The target is a TfoX N-terminal domain-containing protein, possibly just one domain of it.

Target sequence: MPAPLPDYVTHSVELLSPLGAVRILRMFGGFGLYVDDVFMALVANEQLYLKADDTTRGRFEAAGCRPFVYEGGSKTVTMSYWTAPDDALESPALMLPWARLAFEAGLRARAAKTRTKRPPTRGKSSS

Starting nanobody, numbered sequentially along the chain: EVQLVESGGGLVQAGGSLRLSCVASGITLGDGLMAWYRQPPGNERDWVATIVDDLTKYADSVKGRFTVSRDNAKNTLYLQMNSLEPEDTATYYCWDERYEIWGQGTLVTVSS

Predicted complex (target, then binder):
Amino acid sequence: MPAPLPDYVTHSVELLSPLGAVRILRMFGGFGLYVDDVFMALVANEQLYLKADDTTRGRFEAAGCRPFVYEGGSKTVTMSYWTAPDDALESPALMLPWARLAFEAGLRARAAKTRTKRPPTRGKSSS
Amino acid sequence: EVQLVESGGGLVQAGGSLRLSCVASGITLGDGLMAWYRQPPGNERDWVATIVDDLTKYADSVKGRFTVSRDNAKNTLYLQMNSLEPEDTATYYCWDERYEIWGQGTLVTVSS
Repeated sequence: MPAPLPDYVTHSVELLSPLGAVRILRMFGGFGLYVDDVFMALVANEQLYLKADDTTRGRFEAAGCRPFVYEGGSKTVTMSYWTAPDDALESPALMLPWARLAFEAGLRARAAKTRTKRPPTRGKSSS
Repeated sequence: EVQLVESGGGLVQAGGSLRLSCVASGITLGDGLMAWYRQPPGNERDWVATIVDDLTKYADSVKGRFTVSRDNAKNTLYLQMNSLEPEDTATYYCWDERYEIWGQGTLVTVSS
């Protein structure tokens, strides 16, 4: 059995819990978080990052949030996961609007996997 | 539909090598984040290796023995496993972060 989760992971789980059942995936140097089986957040470097996409990224940017940067040796990759505003870390109620944006981005990504080789402008698949 | 299909597993003697393949369909691998996980019999699924763009990371237990790579022309993610040990016995899964999909797994058994 794995050791108990660090407090910052448990806190992140609590912040997301109003959306649904939170499940954890251990990842490269951190943790991935599912809510109701929708992958929508990461915890890395003791920080919670929320999934964003082209639809939602501007909201995070306008609020002064920062993206997750994955580093390995001399290389970096910026991922589309963003911090929430600092006040959202104070309670699940304040986190909820931001967590919903991440959940919706996760749903869009999940919906995209049922389509084949067409632009995702309609709900119907294409090969 | 988006699918990941692993292959290349089997029975191998300790010290031997295997190369696992994960072929994607319905998506292009591109430079997105993908990973290999493994589930030993009776245990939880463990992280093995990650590739994103050309950056790779490995679990400490496999560093120096395993290499993850991808060939976008063949739409395939690879895991080269060398110097295999009995504790590497597991079902190996590939995972794509962008669409959050798993393959169905390929069993690797390392006999002593």

Every structure and binding effect here is a computed prediction, and none has been measured.

## Mutant 1: position 100

Nanobody E100, in CDR3, hydrogen-bonds to target Y34, touches F39 and bonds to K113 through its backbone. Is the mutant with E to W at position 100 predicted to bind worse than the parent sequence, our best design so far?

Result: Yes, far worse. No reliable complex emerges, perhaps because tryptophan is too bulky and cannot accept a hydrogen bond as glutamate does.

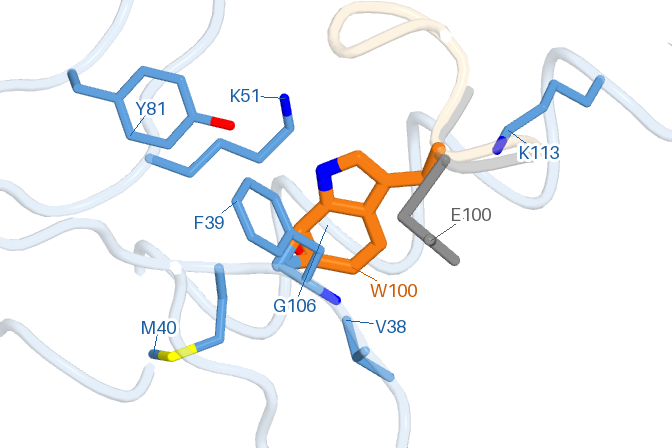
E to W at position 100 near target F39 and K113, with the old side chain gray, the new one orange and target residues blue. These views use one predicted model apiece and draw its polar contacts as dashes; the text goes by what most predictions agree on, which may be fewer bonds.

## Mutant 2: positions 33 and 55

In CDR1, L33 touches target F28 and M79. In CDR2, L55 touches target Y70, G72 and K75. Is complex formation predicted to be favoured or disfavoured by L to Y at position 33 with L to I at position 55?

Result: Favoured, and both mutations join the parent sequence. Y33 meets target M27, Y70 and M79, while I55 adds T76 to leucine's contacts. The larger ring may cover the methionines better, though the credit cannot be divided.

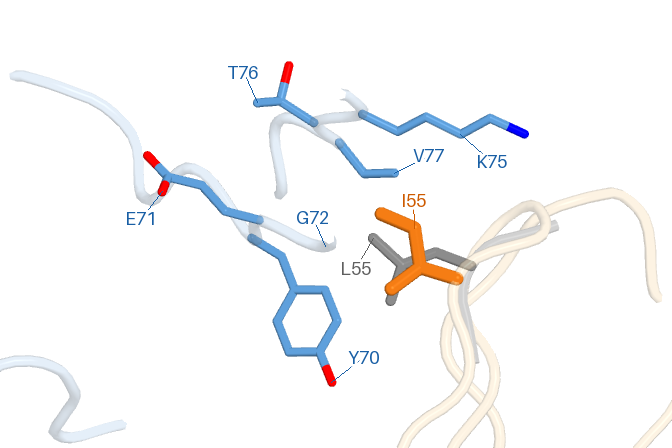
L to I at position 55 beside target Y70, G72, K75 and T76.

## Mutant 3: positions 97 and 101

In CDR3, E97 touches target M79 and hydrogen-bonds to Y81, while I101 grazes K113. What is the predicted verdict on E to R at position 97 with I to W at position 101: help, hindrance or neither?

Result: A large hindrance, leaving no dependable binding mode. Arginine may be repelled by nearby target K51, though the tryptophan could also be responsible.

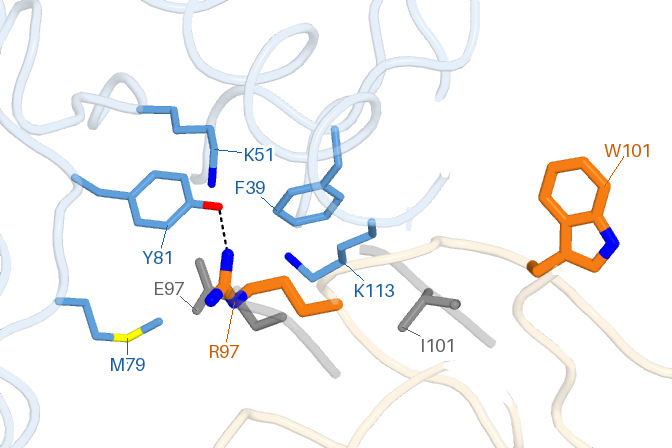
E to R at position 97 and I to W at position 101 near target K51, Y81 and K113.

## Mutant 4: position 100

E100 retains its contacts with target Y34, F39 and K113, and now also forms a salt bridge with that lysine. Does E to D at position 100 make predicted binding worse?

Result: No, it's better, and D100 is carried forward. The salt bridge goes but the other contacts stay, and nanobody Y99 regains a contact with target A112. The shorter acid may simply fit more comfortably.

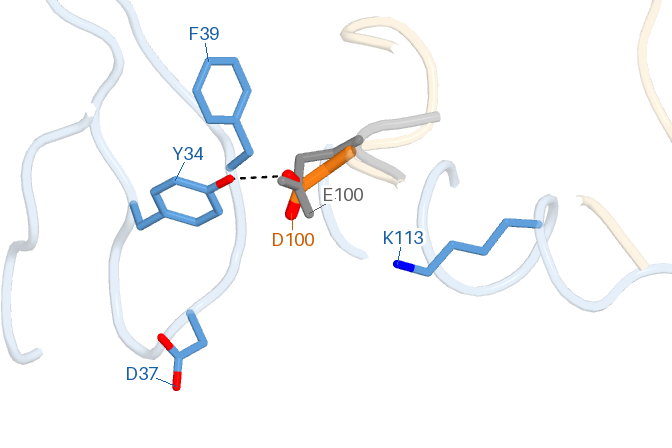
E to D at position 100 beside target Y34, F39 and K113.

## Mutant 5: positions 33 and 55

Y33 rests against target M27, Y70 and M79, and I55 against Y70, G72 and K75. Do the models favour or disfavour the complex after Y to E at position 33 and I to F at position 55?

Result: They disfavour it. E33 hydrogen-bonds to target Y70 but loses M27, while F55 trades K75 for E71 and V77. A charge probably suits the methionine patch poorly, although either mutation could be at fault.

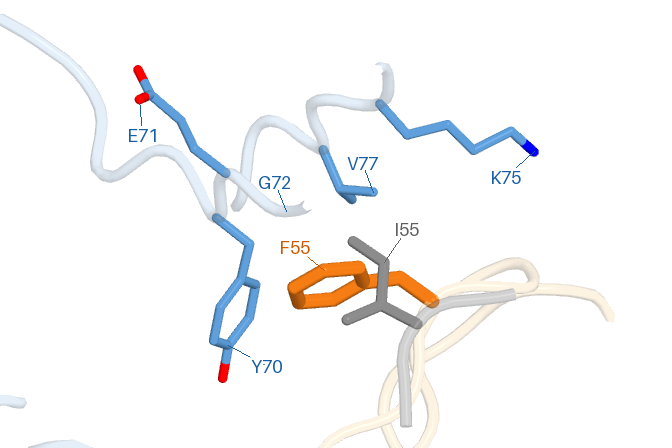
I to F at position 55 among target Y70, E71, G72 and V77.

## Mutant 6: position 52

V52, in CDR2, contacts target Y70 and V77. Is V to I at position 52 expected to help binding, hinder it or neither?

Result: Neither, really, so the parent sequence stands. Isoleucine also reaches target M79, and nanobody W102 gains a hydrogen bond to target Y34. The extra carbon seems to fit without adding much.

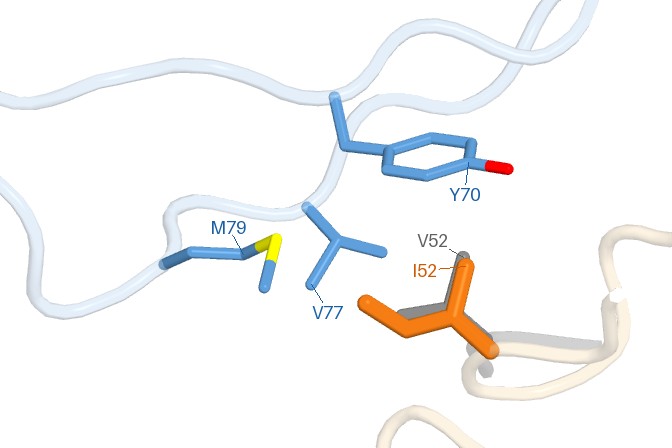
V to I at position 52 against target Y70, V77 and M79.

## Mutant 7: positions 52 and 95

V52 lies against target Y70 and V77, while W95, in CDR3, covers target L25, M27 and F39. Is predicted binding worse with V to I at position 52 and W to V at position 95?

Result: Yes, far worse, with no trustworthy complex. Since I52 alone is harmless, the likely cause is valine leaving a gap where tryptophan spanned a hydrophobic surface.

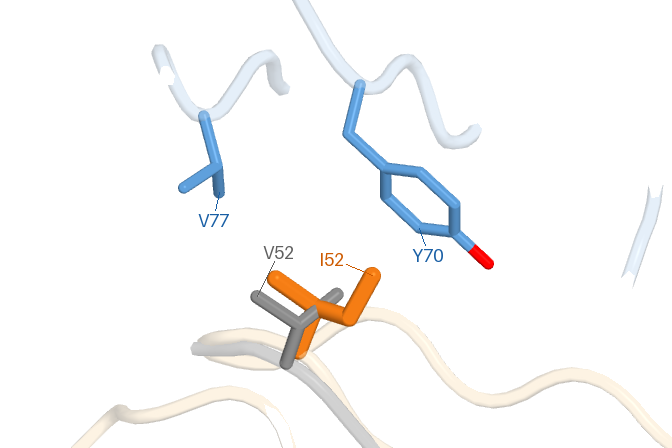
V to I at position 52 near target Y70 and V77, with the mutant overlaid on the parent's pose.

## Mutant 8: positions 52 and 57

V52 again starts against target Y70 and V77, and K57, in CDR2, leans on target F28. Is the modelled complex favoured or disfavoured by V to I at position 52 with K to G at position 57?

Result: Favoured, and both mutations are kept. I52 reaches target M79, and G57 only brushes F28. Nanobody Y33 now touches F28 and hydrogen-bonds to its backbone, and framework W47 picks up target R26. As I52 alone changes little, glycine appears to drive the gain, perhaps by making room around F28.

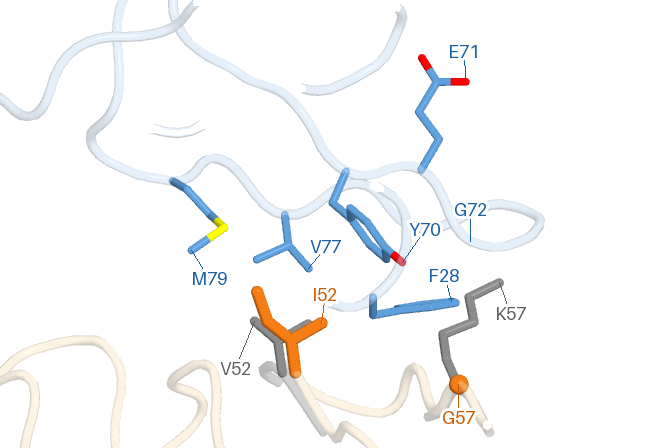
V to I at position 52 and K to G at position 57 near target F28, Y70, V77 and M79.

## Mutant 9: positions 53 and 100

D53, in CDR2, forms a salt bridge with target K75 and touches V77. D100 engages target Y34, F39 and K113. Are D to E at position 53 and D to T at position 100 a predicted help, hindrance or neither?

Result: A hindrance. E53 keeps only target V77, and T100 only F39. Losing the salt bridge and hydrogen bonds plausibly explains it, though their shares are unknown.

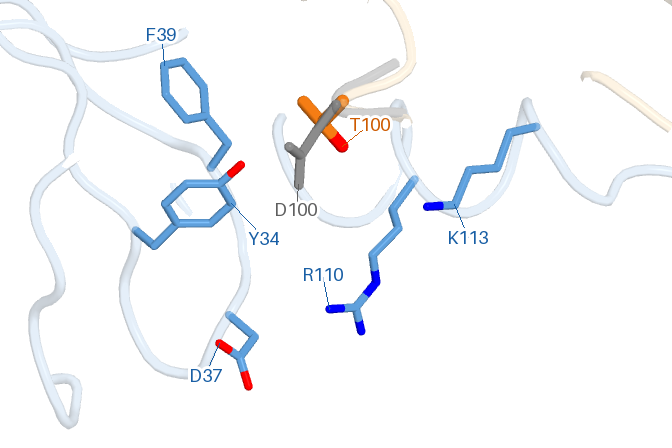
D to T at position 100 near target Y34, F39 and K113.

## Mutant 10: position 57

G57 makes only a glancing contact with target F28. Is the mutant with G to A at position 57 expected to bind worse than the parent sequence?

Result: Yes, worse. Alanine meets F28 more fully, but nanobody W47, I52 and D53 lose target R26, Y70 and V77, respectively. Even a methyl group may disturb the fit, or the loop may need glycine's backbone freedom.

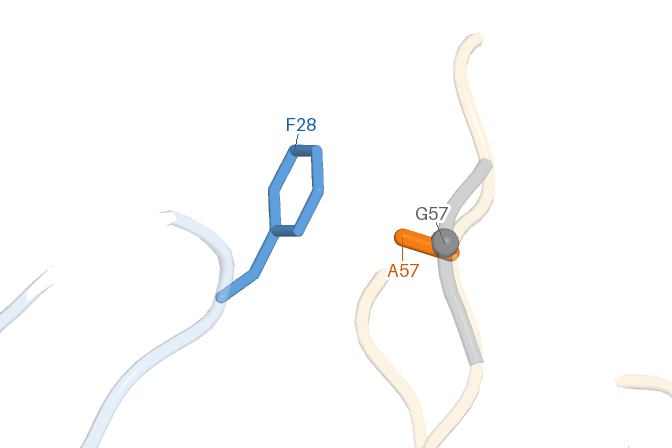
G to A at position 57 beside target F28.

## Mutant 11: positions 33 and 97

Y33 touches target M27, F28 and M79 and bonds to the F28 backbone. E97 touches target M79 and hydrogen-bonds to Y81. Do Y to W at position 33 and E to F at position 97 favour or disfavour the predicted complex?

Result: They disfavour it. F97 spreads across target M27, F39, L42, M79 and Y81, but W33 loses F28 and both hydrogen bonds vanish. Added hydrophobic contact apparently fails to compensate.

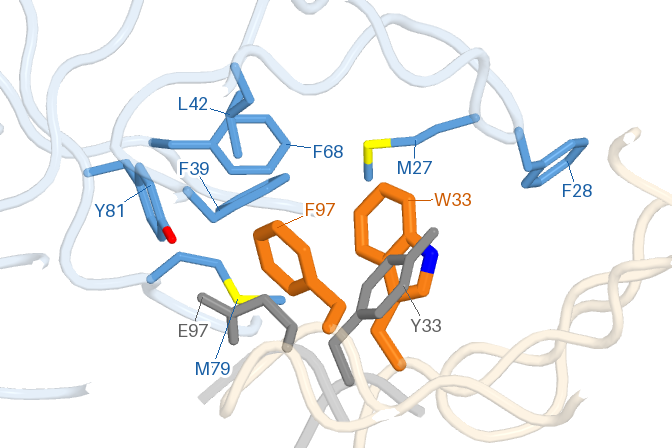
Y to W at position 33 and E to F at position 97 among target M27, F28, F39, M79 and Y81.

## Mutant 12: positions 53 and 54

In CDR2, D53 and D54 both form salt bridges with target K75, and D53 touches V77. What is the computed verdict on D to G at position 53 with D to N at position 54: help, hindrance or neither?

Result: Neither, really, and the parent sequence stays. G53 skims target V77, and N54 touches K75 without pairing charges. The salt bridges seem dispensable, which points toward T100 as the problem in mutant 9.

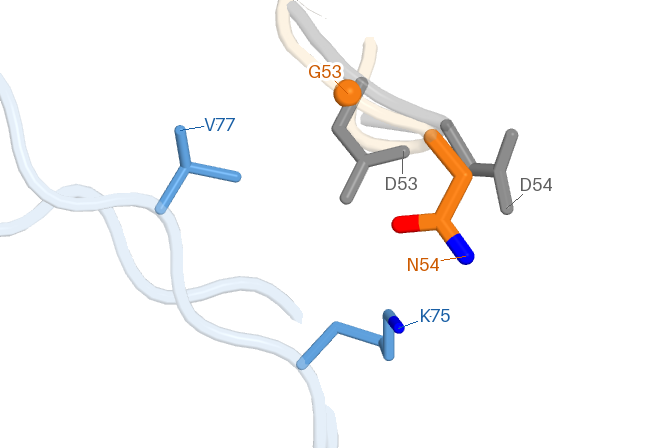
D to G at position 53 and D to N at position 54 near target K75 and V77.

## Mutant 13: positions 33 and 52

Y33 covers target M27, F28 and M79, while I52 meets Y70, V77 and M79. Is modelled binding worse after Y to T at position 33 and I to V at position 52?

Result: Yes, far worse. T33 scarcely reaches target M79, and V52 loses it. Valine and isoleucine were comparable earlier, so the missing tyrosine is the likelier cause.

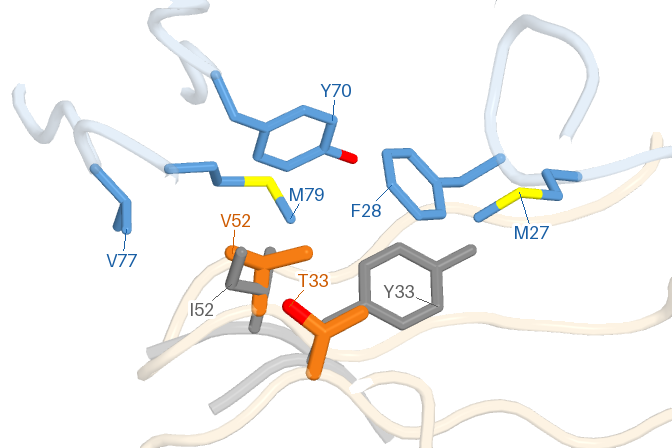
Y to T at position 33 and I to V at position 52 near target M27, F28, V77 and M79.

## Mutant 14: positions 33 and 95

Y33 and W95 share target M27, with Y33 also touching F28 and M79, and W95 touching L25 and F39. Is complex formation computed to be favoured or disfavoured by Y to V at position 33 with W to Y at position 95?

Result: Strongly disfavoured, and the nanobody finds no convincing placement. Shrinking both side chains probably uncovers the hydrophobic patch, though neither mutation is tested alone.

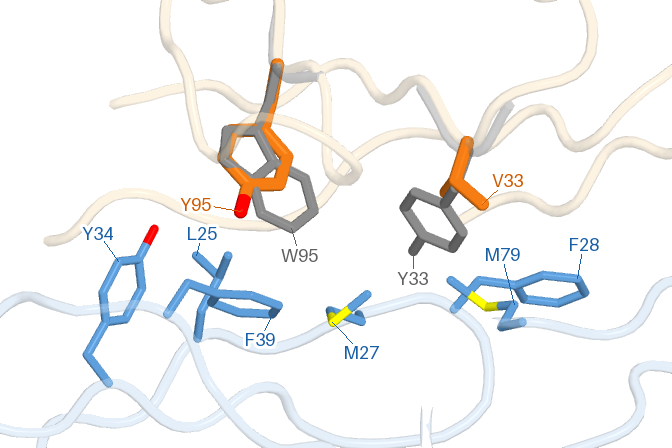
Y to V at position 33 and W to Y at position 95 near target L25, M27, F28 and F39, overlaid on the parent's pose.

## Mutant 15: positions 55 and 56

In CDR2, I55 contacts target Y70 and G72, and T56 lightly touches F28. Are I to L at position 55 and T to Y at position 56 predicted to help, hinder or do neither?

Result: They hinder greatly, leaving the binding mode unresolved. Leucine was accommodated in the starting design, so tyrosine crowding target F28 is the more plausible explanation.

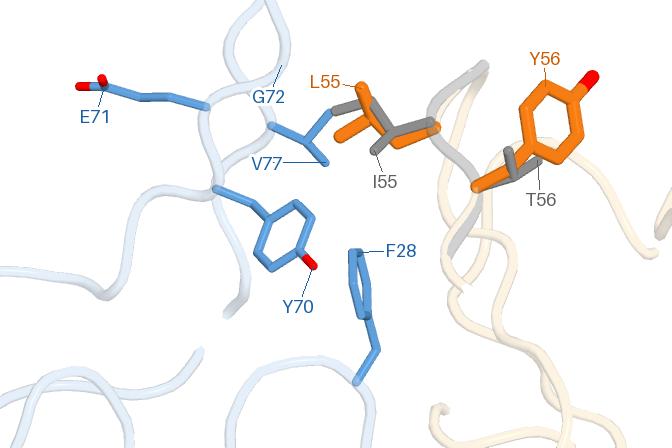
I to L at position 55 and T to Y at position 56 near target F28, Y70 and G72, overlaid on the parent's pose.

## Mutant 16: positions 33 and 100

Y33 hydrogen-bonds to the backbone of target F28, and D100 to target Y34 and K113. Do Y to F at position 33 and D to E at position 100 make predicted binding worse?

Result: Yes, far worse. F33 keeps the ring contacts but loses the hydrogen bond. E100 leaves target Y34 and K113, touching V38 and bonding to the F39 backbone instead. Glutamate already trailed aspartate, and the missing hydroxyl may add to the cost.

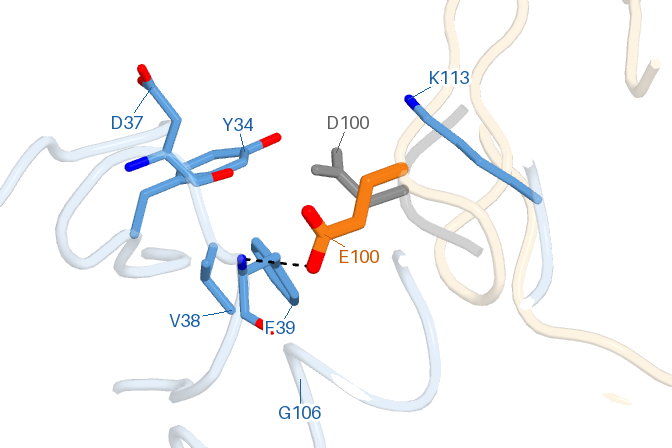
D to E at position 100 near target Y34, V38, F39 and K113.

## What the target wants

The best design is mutant 8, which carries Y33, I52, I55, G57 and D100 and is predicted to bind far better than the starting nanobody.

Final sequence: EVQLVESGGGLVQAGGSLRLSCVASGITLGDGYMAWYRQPPGNERDWVATIIDDITGYADSVKGRFTVSRDNAKNTLYLQMNSLEPEDTATYYCWDERYDIWGQGTLVTVSS

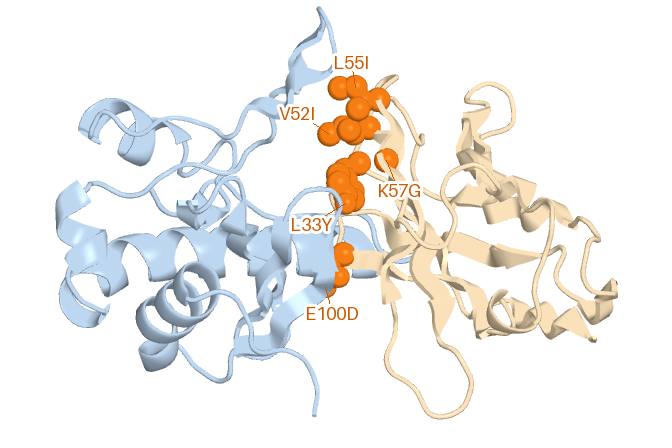
The final complex, with the target pale blue, the nanobody pale orange and side chains that differ from the start as orange spheres.

The predictions favour large aromatics over the target's L25, M27, F28, F39 and M79: tryptophan at nanobody position 95 and tyrosine at 33, supported by framework Y37 and W47. They prefer aspartate at 100, facing target Y34 and K113, and retain glutamate at 97, bonded to target Y81. Branched aliphatic residues at 52 and 55 suit target Y70, and glycine does best at 57, beside target F28.

The nanobody's salt bridges to target K75 look optional. The models argue against a side chain at 57 and tryptophan at 100. On evidence from paired mutations, they also discourage shrinking 33 or 95, adding bulk at 56, and giving up the hydrogen bonds at 33, 97 and 100.